Researcher: The surface this minibinder covers, on a general stress protein from Bacillaceae, is a sheet of strands with a helix and loops beside it.

The target sequence is: MADQNSENQEALKKIKDLIKDEKVAMLTTISPEGKLMSRPMHTQEVKLDKEEFWFITEKDTEKYRDIGHNSAVNLAYSGSSYVSISGTAEFVQDEDKKKEYWNKIVEKVLNASADDPNVILVKVKPEIAEYWESGLNVKTVKEFVKKMASSNSIEEENELKDTVYFDEKSR

The starting binder, which has two helices, is: DLELIRELQELMRETNAYFMETMRKARETGSGRERRRLEALAGSYRRTYNMLAMELAIAKKKAAQ

Predicted structure:
Amino acid sequence: MADQNSENQEALKKIKDLIKDEKVAMLTTISPEGKLMSRPMHTQEVKLDKEEFWFITEKDTEKYRDIGHNSAVNLAYSGSSYVSISGTAEFVQDEDKKKEYWNKIVEKVLNASADDPNVILVKVKPEIAEYWESGLNVKTVKEFVKKMASSNSIEEENELKDTVYFDEKSR
Amino acid sequence: DLELIRELQELMRETNAYFMETMRKARETGSGRERRRLEALAGSYRRTYNMLAMELAIAKKKAAQ
């Protein structure tokens, strides 16, 4: 319990440092038809003490519909390192927190006011995080996908990848 | 590069198809152990798709410059 919480906090701090200059994530959701869908999202906050990633969005969007049907999501960040986060999304109605995250960039992107009932927060709790300090290569990813498909099993990428499991079930 | 964008889009479509098929198999199996294995494999496809989506976004941004 205490050891896992300390490991999670250290890993989250490392991840926060790796993405400090790249706040835009590609968020992948699962559609009601079971299809993967992606779009860019601006990260509002990473709360180390709560193991949470926070975003702001609107209710009349495809991602809102997708998360409502299936809360499993992935976040990808690309900066000096690549970071991949698998987790569970939850909608949060919190007017104080909406005000906290509200700024001119958010207002322009959403074309709304902070008190707009169509505006909602998304909290992502990480379950698995992976990072590659040497970066990723499309050719390598292509070979990885082909090997998984032909073997019908999970393939190991390389020894430079670091993987963090935030709970036992994420393994 | 337009060729890179096309390659990424194709790989994303293939990865998505593998994800959907793997999840279909996971729903159909009667074995709890096999279902968990297939869900873990589907998770790997989902993570891979997500990273490819980031690469595509980067490639499109470069092509628009």
């Amino acid at each position: 319990m205490a050891d896992q919480n300390s490991e999670n906090q250290e890993a989250l701090k490392k991840i926060k440092d790796l993405i400090k200059d790249e706040k835009v994530a590609m968020l992948t959701t699962i559609s009601p038809e079971g299809k993967l869908m992606s779009r860019p999202m601006h990260t509002q906050e990473v709360k180390l003490d709560k193991e949470e990633f926070w975003f702001i969005t609107e209710k009349d969007t495809e991602k809102y519909r997708d998360i409502g049907h299936n809360s499993a999501v992935n976040l990808a960040y690309s900066g000096s390192s690549y970071v991949s986060i698998s987790g569970t999304a939850e909608f949060v109605q919190d007017e104080d927190k909406k005000k906290e995250y509200w700024n001119k960039i958010v207002e322009k992107v959403l074309n709304a006011s902070a008190d707009d009932p169509n505006v909602i927060l998304v909290k992502v709790k990480p379950e698995i995080a992976e990072y590659w300090e040497s970066g990723l290569n499309v050719k390598t990813v292509k070979e990885f996908v082909k090997k998984m498909a032909s073997s019908n099993s999970i393939e190991e990428e390389n020894e430079l990848k670091d993987t963090v499991y935030f709970d036992e079930k994420s393994r | 590069d337009l060729e890179l964008i096309r390659e990424l889009q194709e790989l994303m479509r293939e990865t998505n198809a593998y994800f959907m098929e793997t999840m279909r198999k996971a729903r159909e199996t009667g074995s709890g152990r096999e279902r968990r294995r297939l869900e873990a494999l589907a998770g790997s496809y989902r993570r891979t798709y997500n990273m490819l989506a980031m690469e595509l976004a980067i490639a499109k941004k470069k092509a628009a410059q």

Modeller: All the structures and binding effects here come from computation, not measurement. Each trial makes one change to the working design, meaning the best so far, and is compared with it.

Researcher: Binder R47, on the second helix, forms a salt bridge with target E130. What does R47H do?

Modeller: Predicted binding is weaker. The variant has no reliable placement on the target, but a shorter, mostly neutral histidine would probably lose that charge pairing.

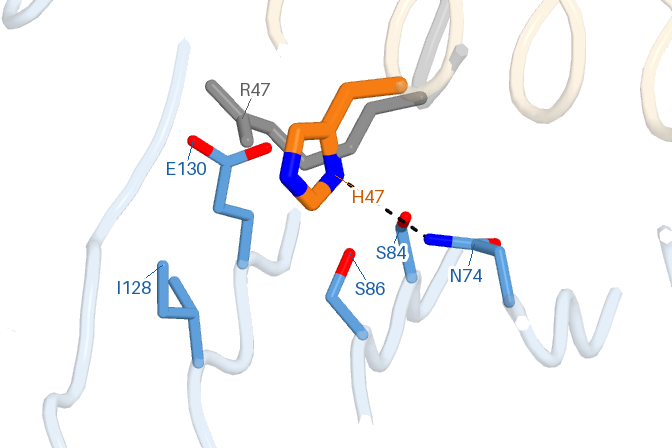
R47H near target N74 and E130, with the old side chain gray, the new one orange and target residues blue. Each close-up shows one of several predicted models, with close polar atoms joined by dashes; the text counts only contacts that most of the models share.

Researcher: Binder Y49 lies against target T28 and L36 and hydrogen-bonds to the L36 backbone. What about Y49N?

Modeller: Predicted affinity decreases. The bound arrangement is uncertain, though asparagine is plausibly too small and polar to replace the ring.

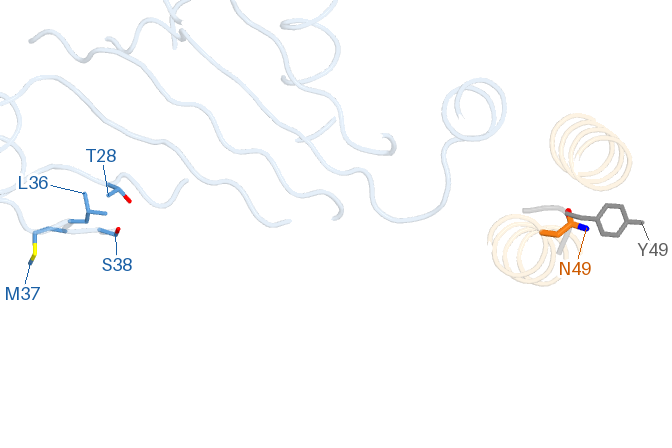
Y49N beside target T28, L36 and M37.

Researcher: Binder N50 sits on target strand residues T28, N74, L75 and A76, hydrogen-bonding to T28 and the backbones of M26 and A76. And N50T?

Modeller: Predicted binding is far stronger, and this becomes the working design. Threonine gives up the backbone bonds but keeps the packing, adds packing against target M26, and hydrogen-bonds to both T28 and N74. A compact side chain with a hydroxyl seems to suit this partly polar spot.

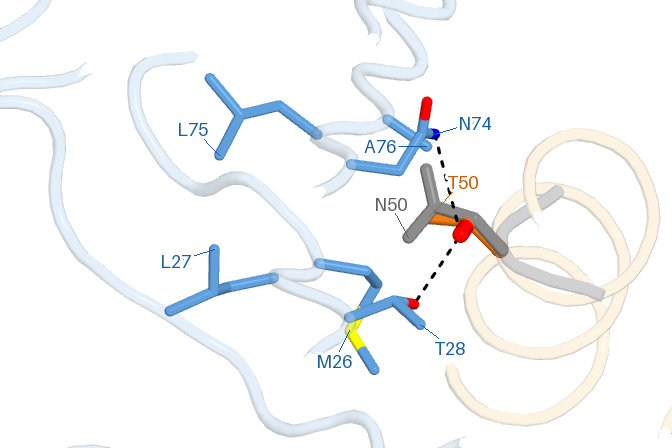
N50T among target M26, T28, N74 and A76.

Researcher: T50V swaps that hydroxyl, beside target T28 and N74, for a methyl. What follows?

Modeller: It is expected to hurt. Valine touches only target N74, both hydrogen bonds go, and some packing elsewhere is lost. Since the two side chains are nearly the same shape, the hydroxyl probably makes the difference.

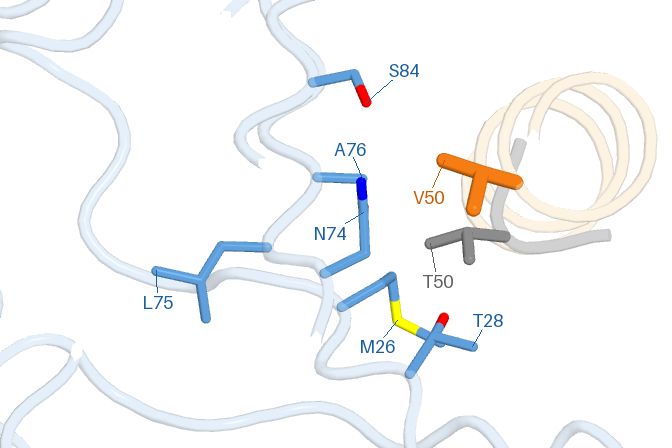
T50V facing target T28, N74 and A76.

Researcher: In the working design, binder R46 rests only against target L36. How does R46M fare?

Modeller: Predicted affinity increases, so M46 is carried forward. Methionine reaches target T28, T29, I30, V73 and N74 as well as L36. Its flexible, uncharged chain likely settles into this partly hydrophobic patch more easily than arginine does.

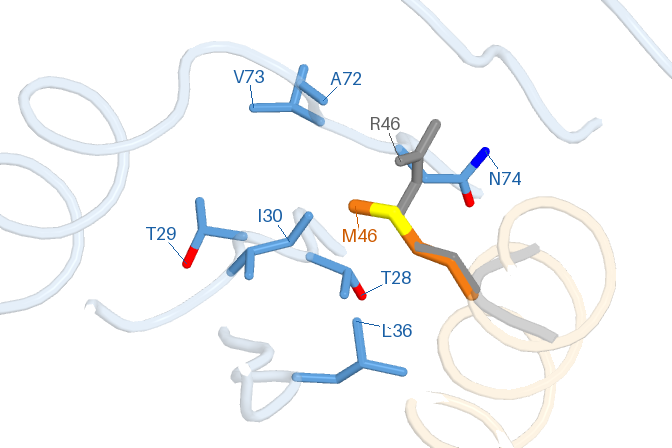
R46M with target T28, I30, L36 and N74.

Researcher: Binder T50 still hydrogen-bonds to target T28 and N74 and touches M26 and A76. What happens with T50F?

Modeller: Predicted binding is far weaker. No dependable complex emerges; presumably the ring is too bulky, and it offers no hydroxyl.

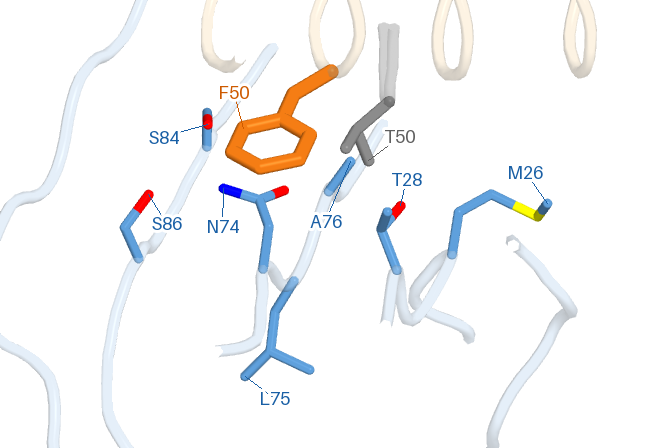
T50F near target M26, T28, N74 and A76.

Researcher: And M46L, where methionine spans target T28, T29, I30, L36, V73 and N74?

Modeller: That lowers predicted affinity. Leucine loses target T29 and V73 while keeping the rest, suggesting that a branched chain cannot match methionine's reach.

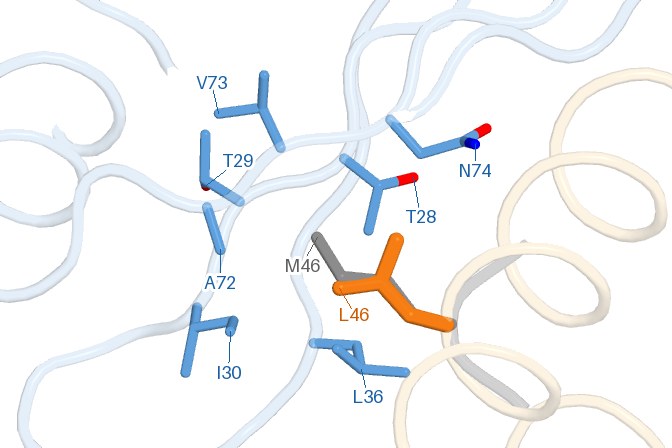
M46L beside target T29, I30, L36 and V73.

Researcher: Binder A40 only grazes I154 in a target loop. What does A40M do?

Modeller: Predicted binding is about the same, so alanine stays. Methionine does lie against target I154, but that contact apparently adds little.

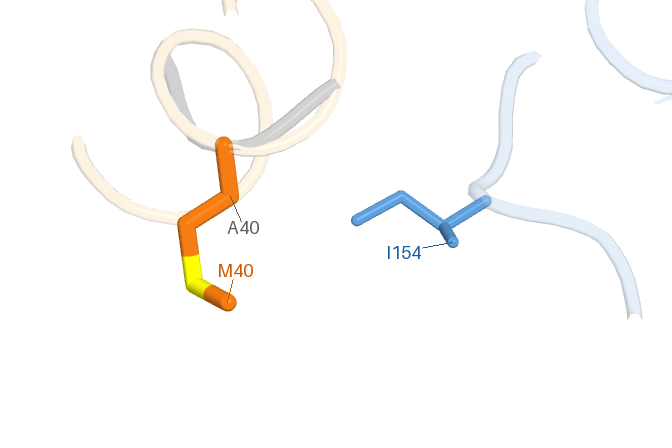
A40M next to target I154.

Researcher: Binder E55, late in the second helix, hydrogen-bonds to target Y82 and touches both it and L136. What about E55F?

Modeller: It is expected to help, and F55 joins the working design. The ring contacts target Y82, L136, N137, V138 and V141, while binder E7 gains a salt bridge to target K142. This largely hydrophobic patch may prefer a nonpolar residue to a charged one.

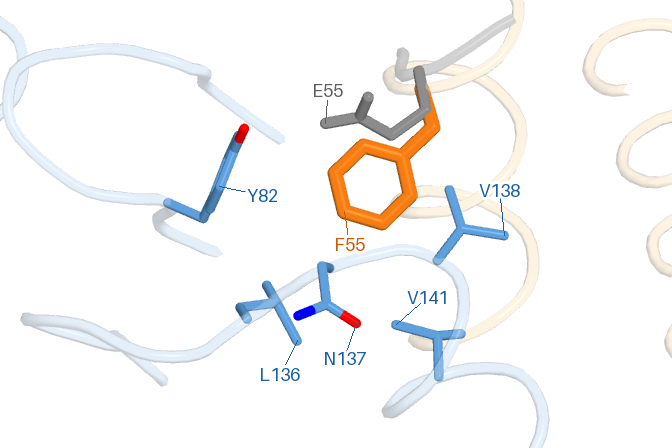
E55F among target Y82, L136, V138 and V141.

Researcher: Take that bridge between E7, on the binder's first helix, and target K142. What comes of E7Q?

Modeller: Predicted affinity hardly moves, and E7 stays. Glutamine makes no lasting target contact, so the bridge seems dispensable, as solvent-exposed ones often are.

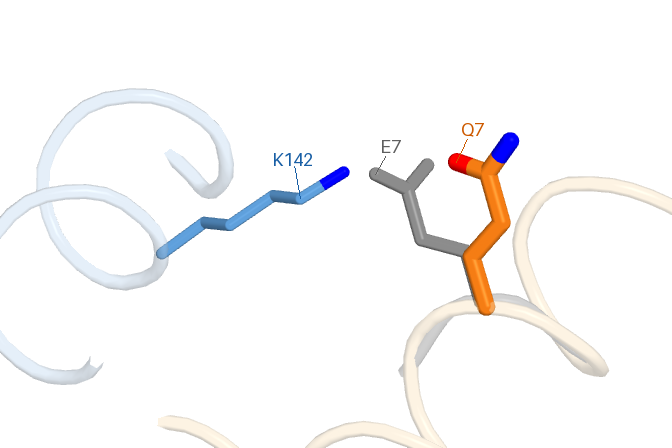
E7Q near target K142.

Researcher: Binder R36, on the second helix, has no consistent partner on the target. And R36K?

Modeller: No real difference in binding is predicted. Lysine keeps the charge and likewise finds no partner, and the change is left out.

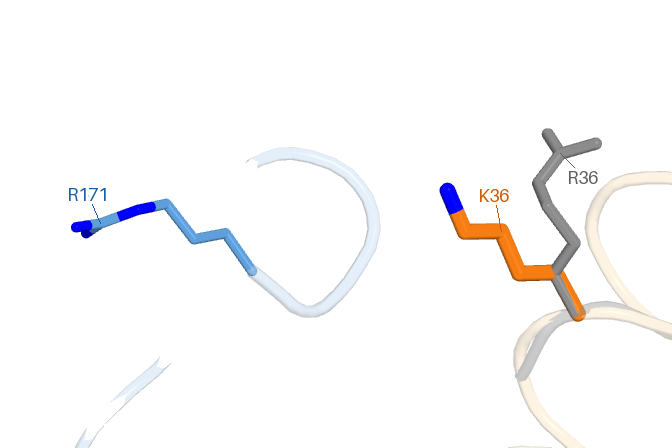
R36K shown with target R171.

Researcher: Binder Y45 leans on M148 of the target helix and hydrogen-bonds to the backbone of A149. How does Y45F compare?

Modeller: Predicted binding holds level, and Y45 remains. Phenylalanine packs against both target residues without the hydrogen bond, so the hydroxyl appears optional.

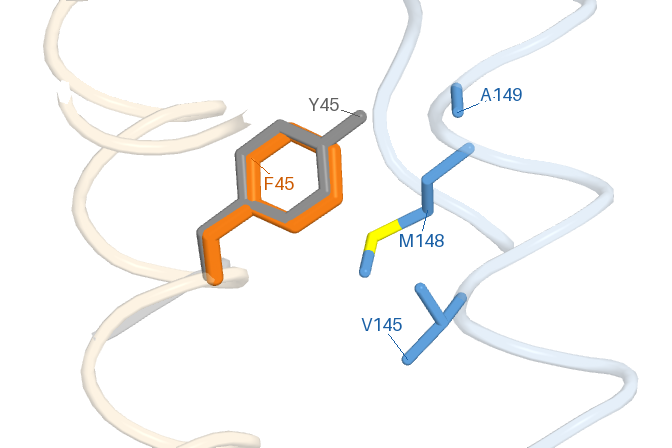
Y45F alongside target V145, M148 and A149.

Researcher: Binder F55 covers target Y82, L136, N137, V138 and V141. What does F55P do?

Modeller: It leaves predicted affinity about where it was, and F55 stays. Proline touches only target V138, and contacts elsewhere are both gained and lost. Given that proline also tends to disturb helices, the contacts don't explain this result.

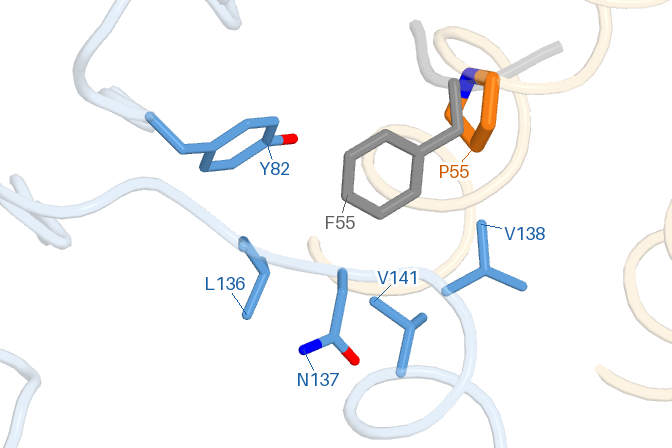
F55P with target Y82, V138 and V141.

Researcher: Back at binder T50, seated on the sheet and bonded to target T28 and N74, what about T50K?

Modeller: Predicted affinity decreases sharply. The variant cannot be placed with confidence; a long, charged chain probably has no room here.

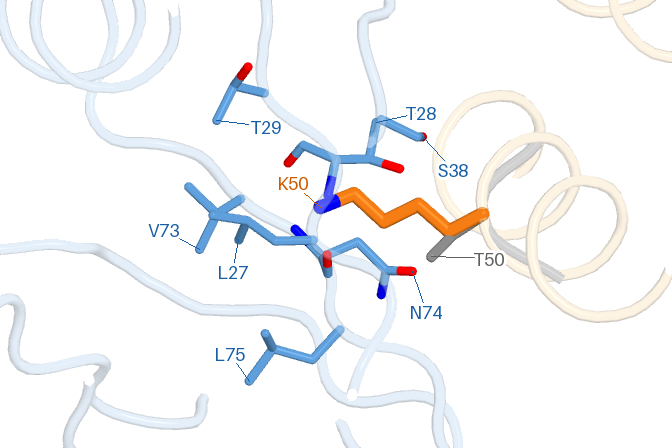
T50K laid onto the earlier design's pose, near target T28, V73 and N74.

Researcher: Binder M20, on the first helix, touches target G34 and K35. And M20E?

Modeller: Binding is expected to be much the same, so M20 is retained. Glutamate forms a salt bridge with target K35, perhaps an even trade for the lost packing.

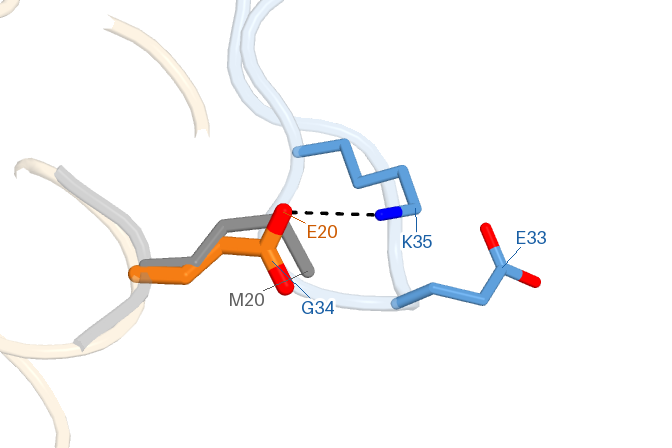
M20E beside target E33, G34 and K35.

Researcher: Binder Y49 currently rests on target T28 and L36. How does Y49M fare?

Modeller: Predicted binding is much weaker. Methionine keeps target L36 but loses T28. Taken with Y49N, this suggests that the site needs tyrosine's broad ring, and possibly its hydroxyl, beyond simple hydrophobicity.

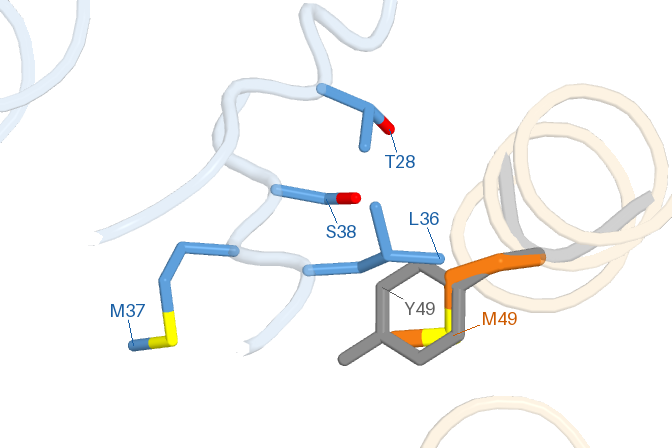
Y49M facing target T28, L36 and M37.

Researcher: What of F55L, where the ring stretches from target Y82 to V138 and V141?

Modeller: Predicted affinity is essentially unchanged, and leucine is not adopted. It touches only target Y82, while binder R47 gains a hydrogen bond to target S86. The ring's wider coverage seems unnecessary.

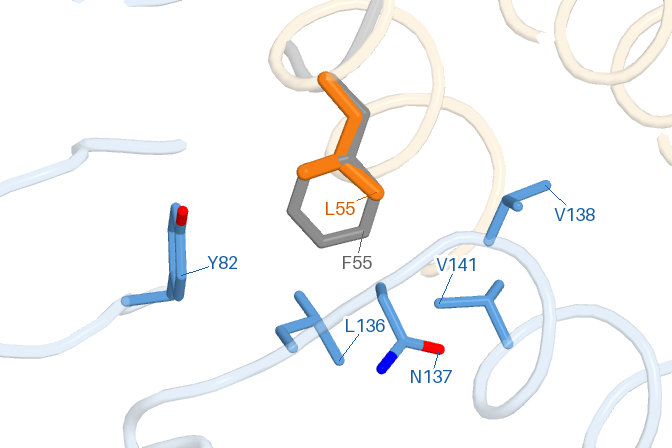
F55L near target Y82, L136 and V141.

Researcher: Binder T50 nestles against target M26, T28, N74, L75 and A76, with hydrogen bonds to T28 and N74. What does T50S do?

Modeller: It is expected neither to help nor to hurt, and threonine stays. Serine packs against only target N74 but preserves both hydrogen bonds. Set beside T50V, this suggests that threonine's hydroxyl matters more than its methyl.

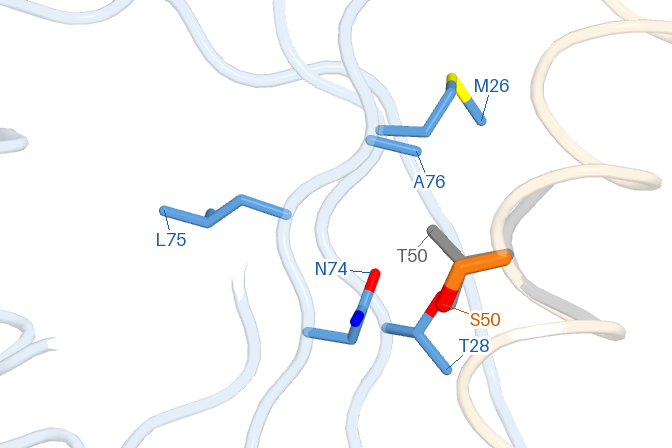
T50S among target M26, T28, N74 and A76.

Researcher: And F55M, replacing the ring that lies over target Y82, L136, N137, V138 and V141?

Modeller: Predicted binding is again similar, so F55 remains. Methionine contacts target Y82, N137 and V141, and binder E7 loses its salt bridge. With phenylalanine, proline, leucine and methionine all comparable, the gain from E55F likely owes more to removing glutamate than to any particular shape.

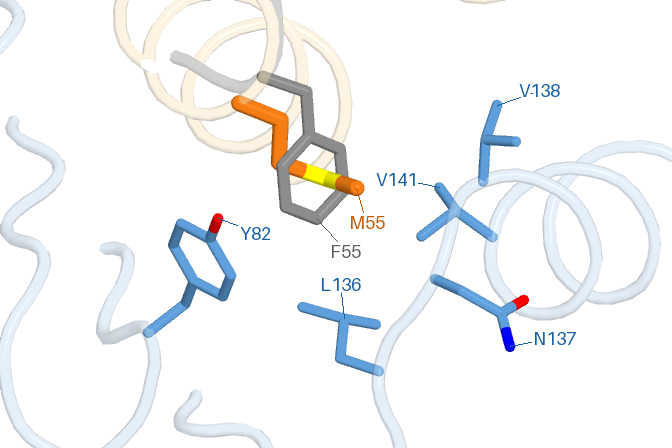
F55M among target Y82, N137 and V141.

Researcher: Which design comes out best overall?

Modeller: The working design, with N50T+R46M+E55F. Its predicted binding is far stronger than that of the starting binder, and its interface is modelled with confidence.

Its sequence is: DLELIRELQELMRETNAYFMETMRKARETGSGRERRRLEALAGSYMRTYTMLAMFLAIAKKKAAQ

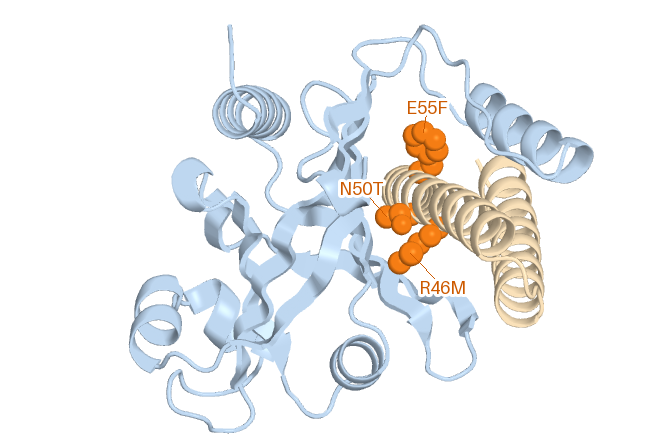
The whole final complex, with the target pale blue, the binder pale orange and the changed binder side chains M46, T50 and F55 as orange spheres.

Researcher: So what does this target want from a binder?

Modeller: The predictions favor an interface carried by binder positions 46, 47, 49 and 50, where the second helix crosses the target's sheet. Position 50 does best with a small hydroxyl side chain, threonine or serine, that hydrogen-bonds to target T28 and N74. Around it, they favor flexible methionine at 46 over target I30, L36 and V73, arginine at 47 opposite target E130, and tyrosine at 49 on target T28 and L36. Position 55, by target Y82 and V138, suits nonpolar side chains of several shapes.

The things to avoid, by the same predictions, are bulk, charge or loss of the hydroxyl at 50, arginine or leucine at 46, histidine at 47, loss of the ring at 49, and glutamate at 55. Binder positions 7, 20, 36, 40 and 45 look more forgiving, though that rests on a single change at each.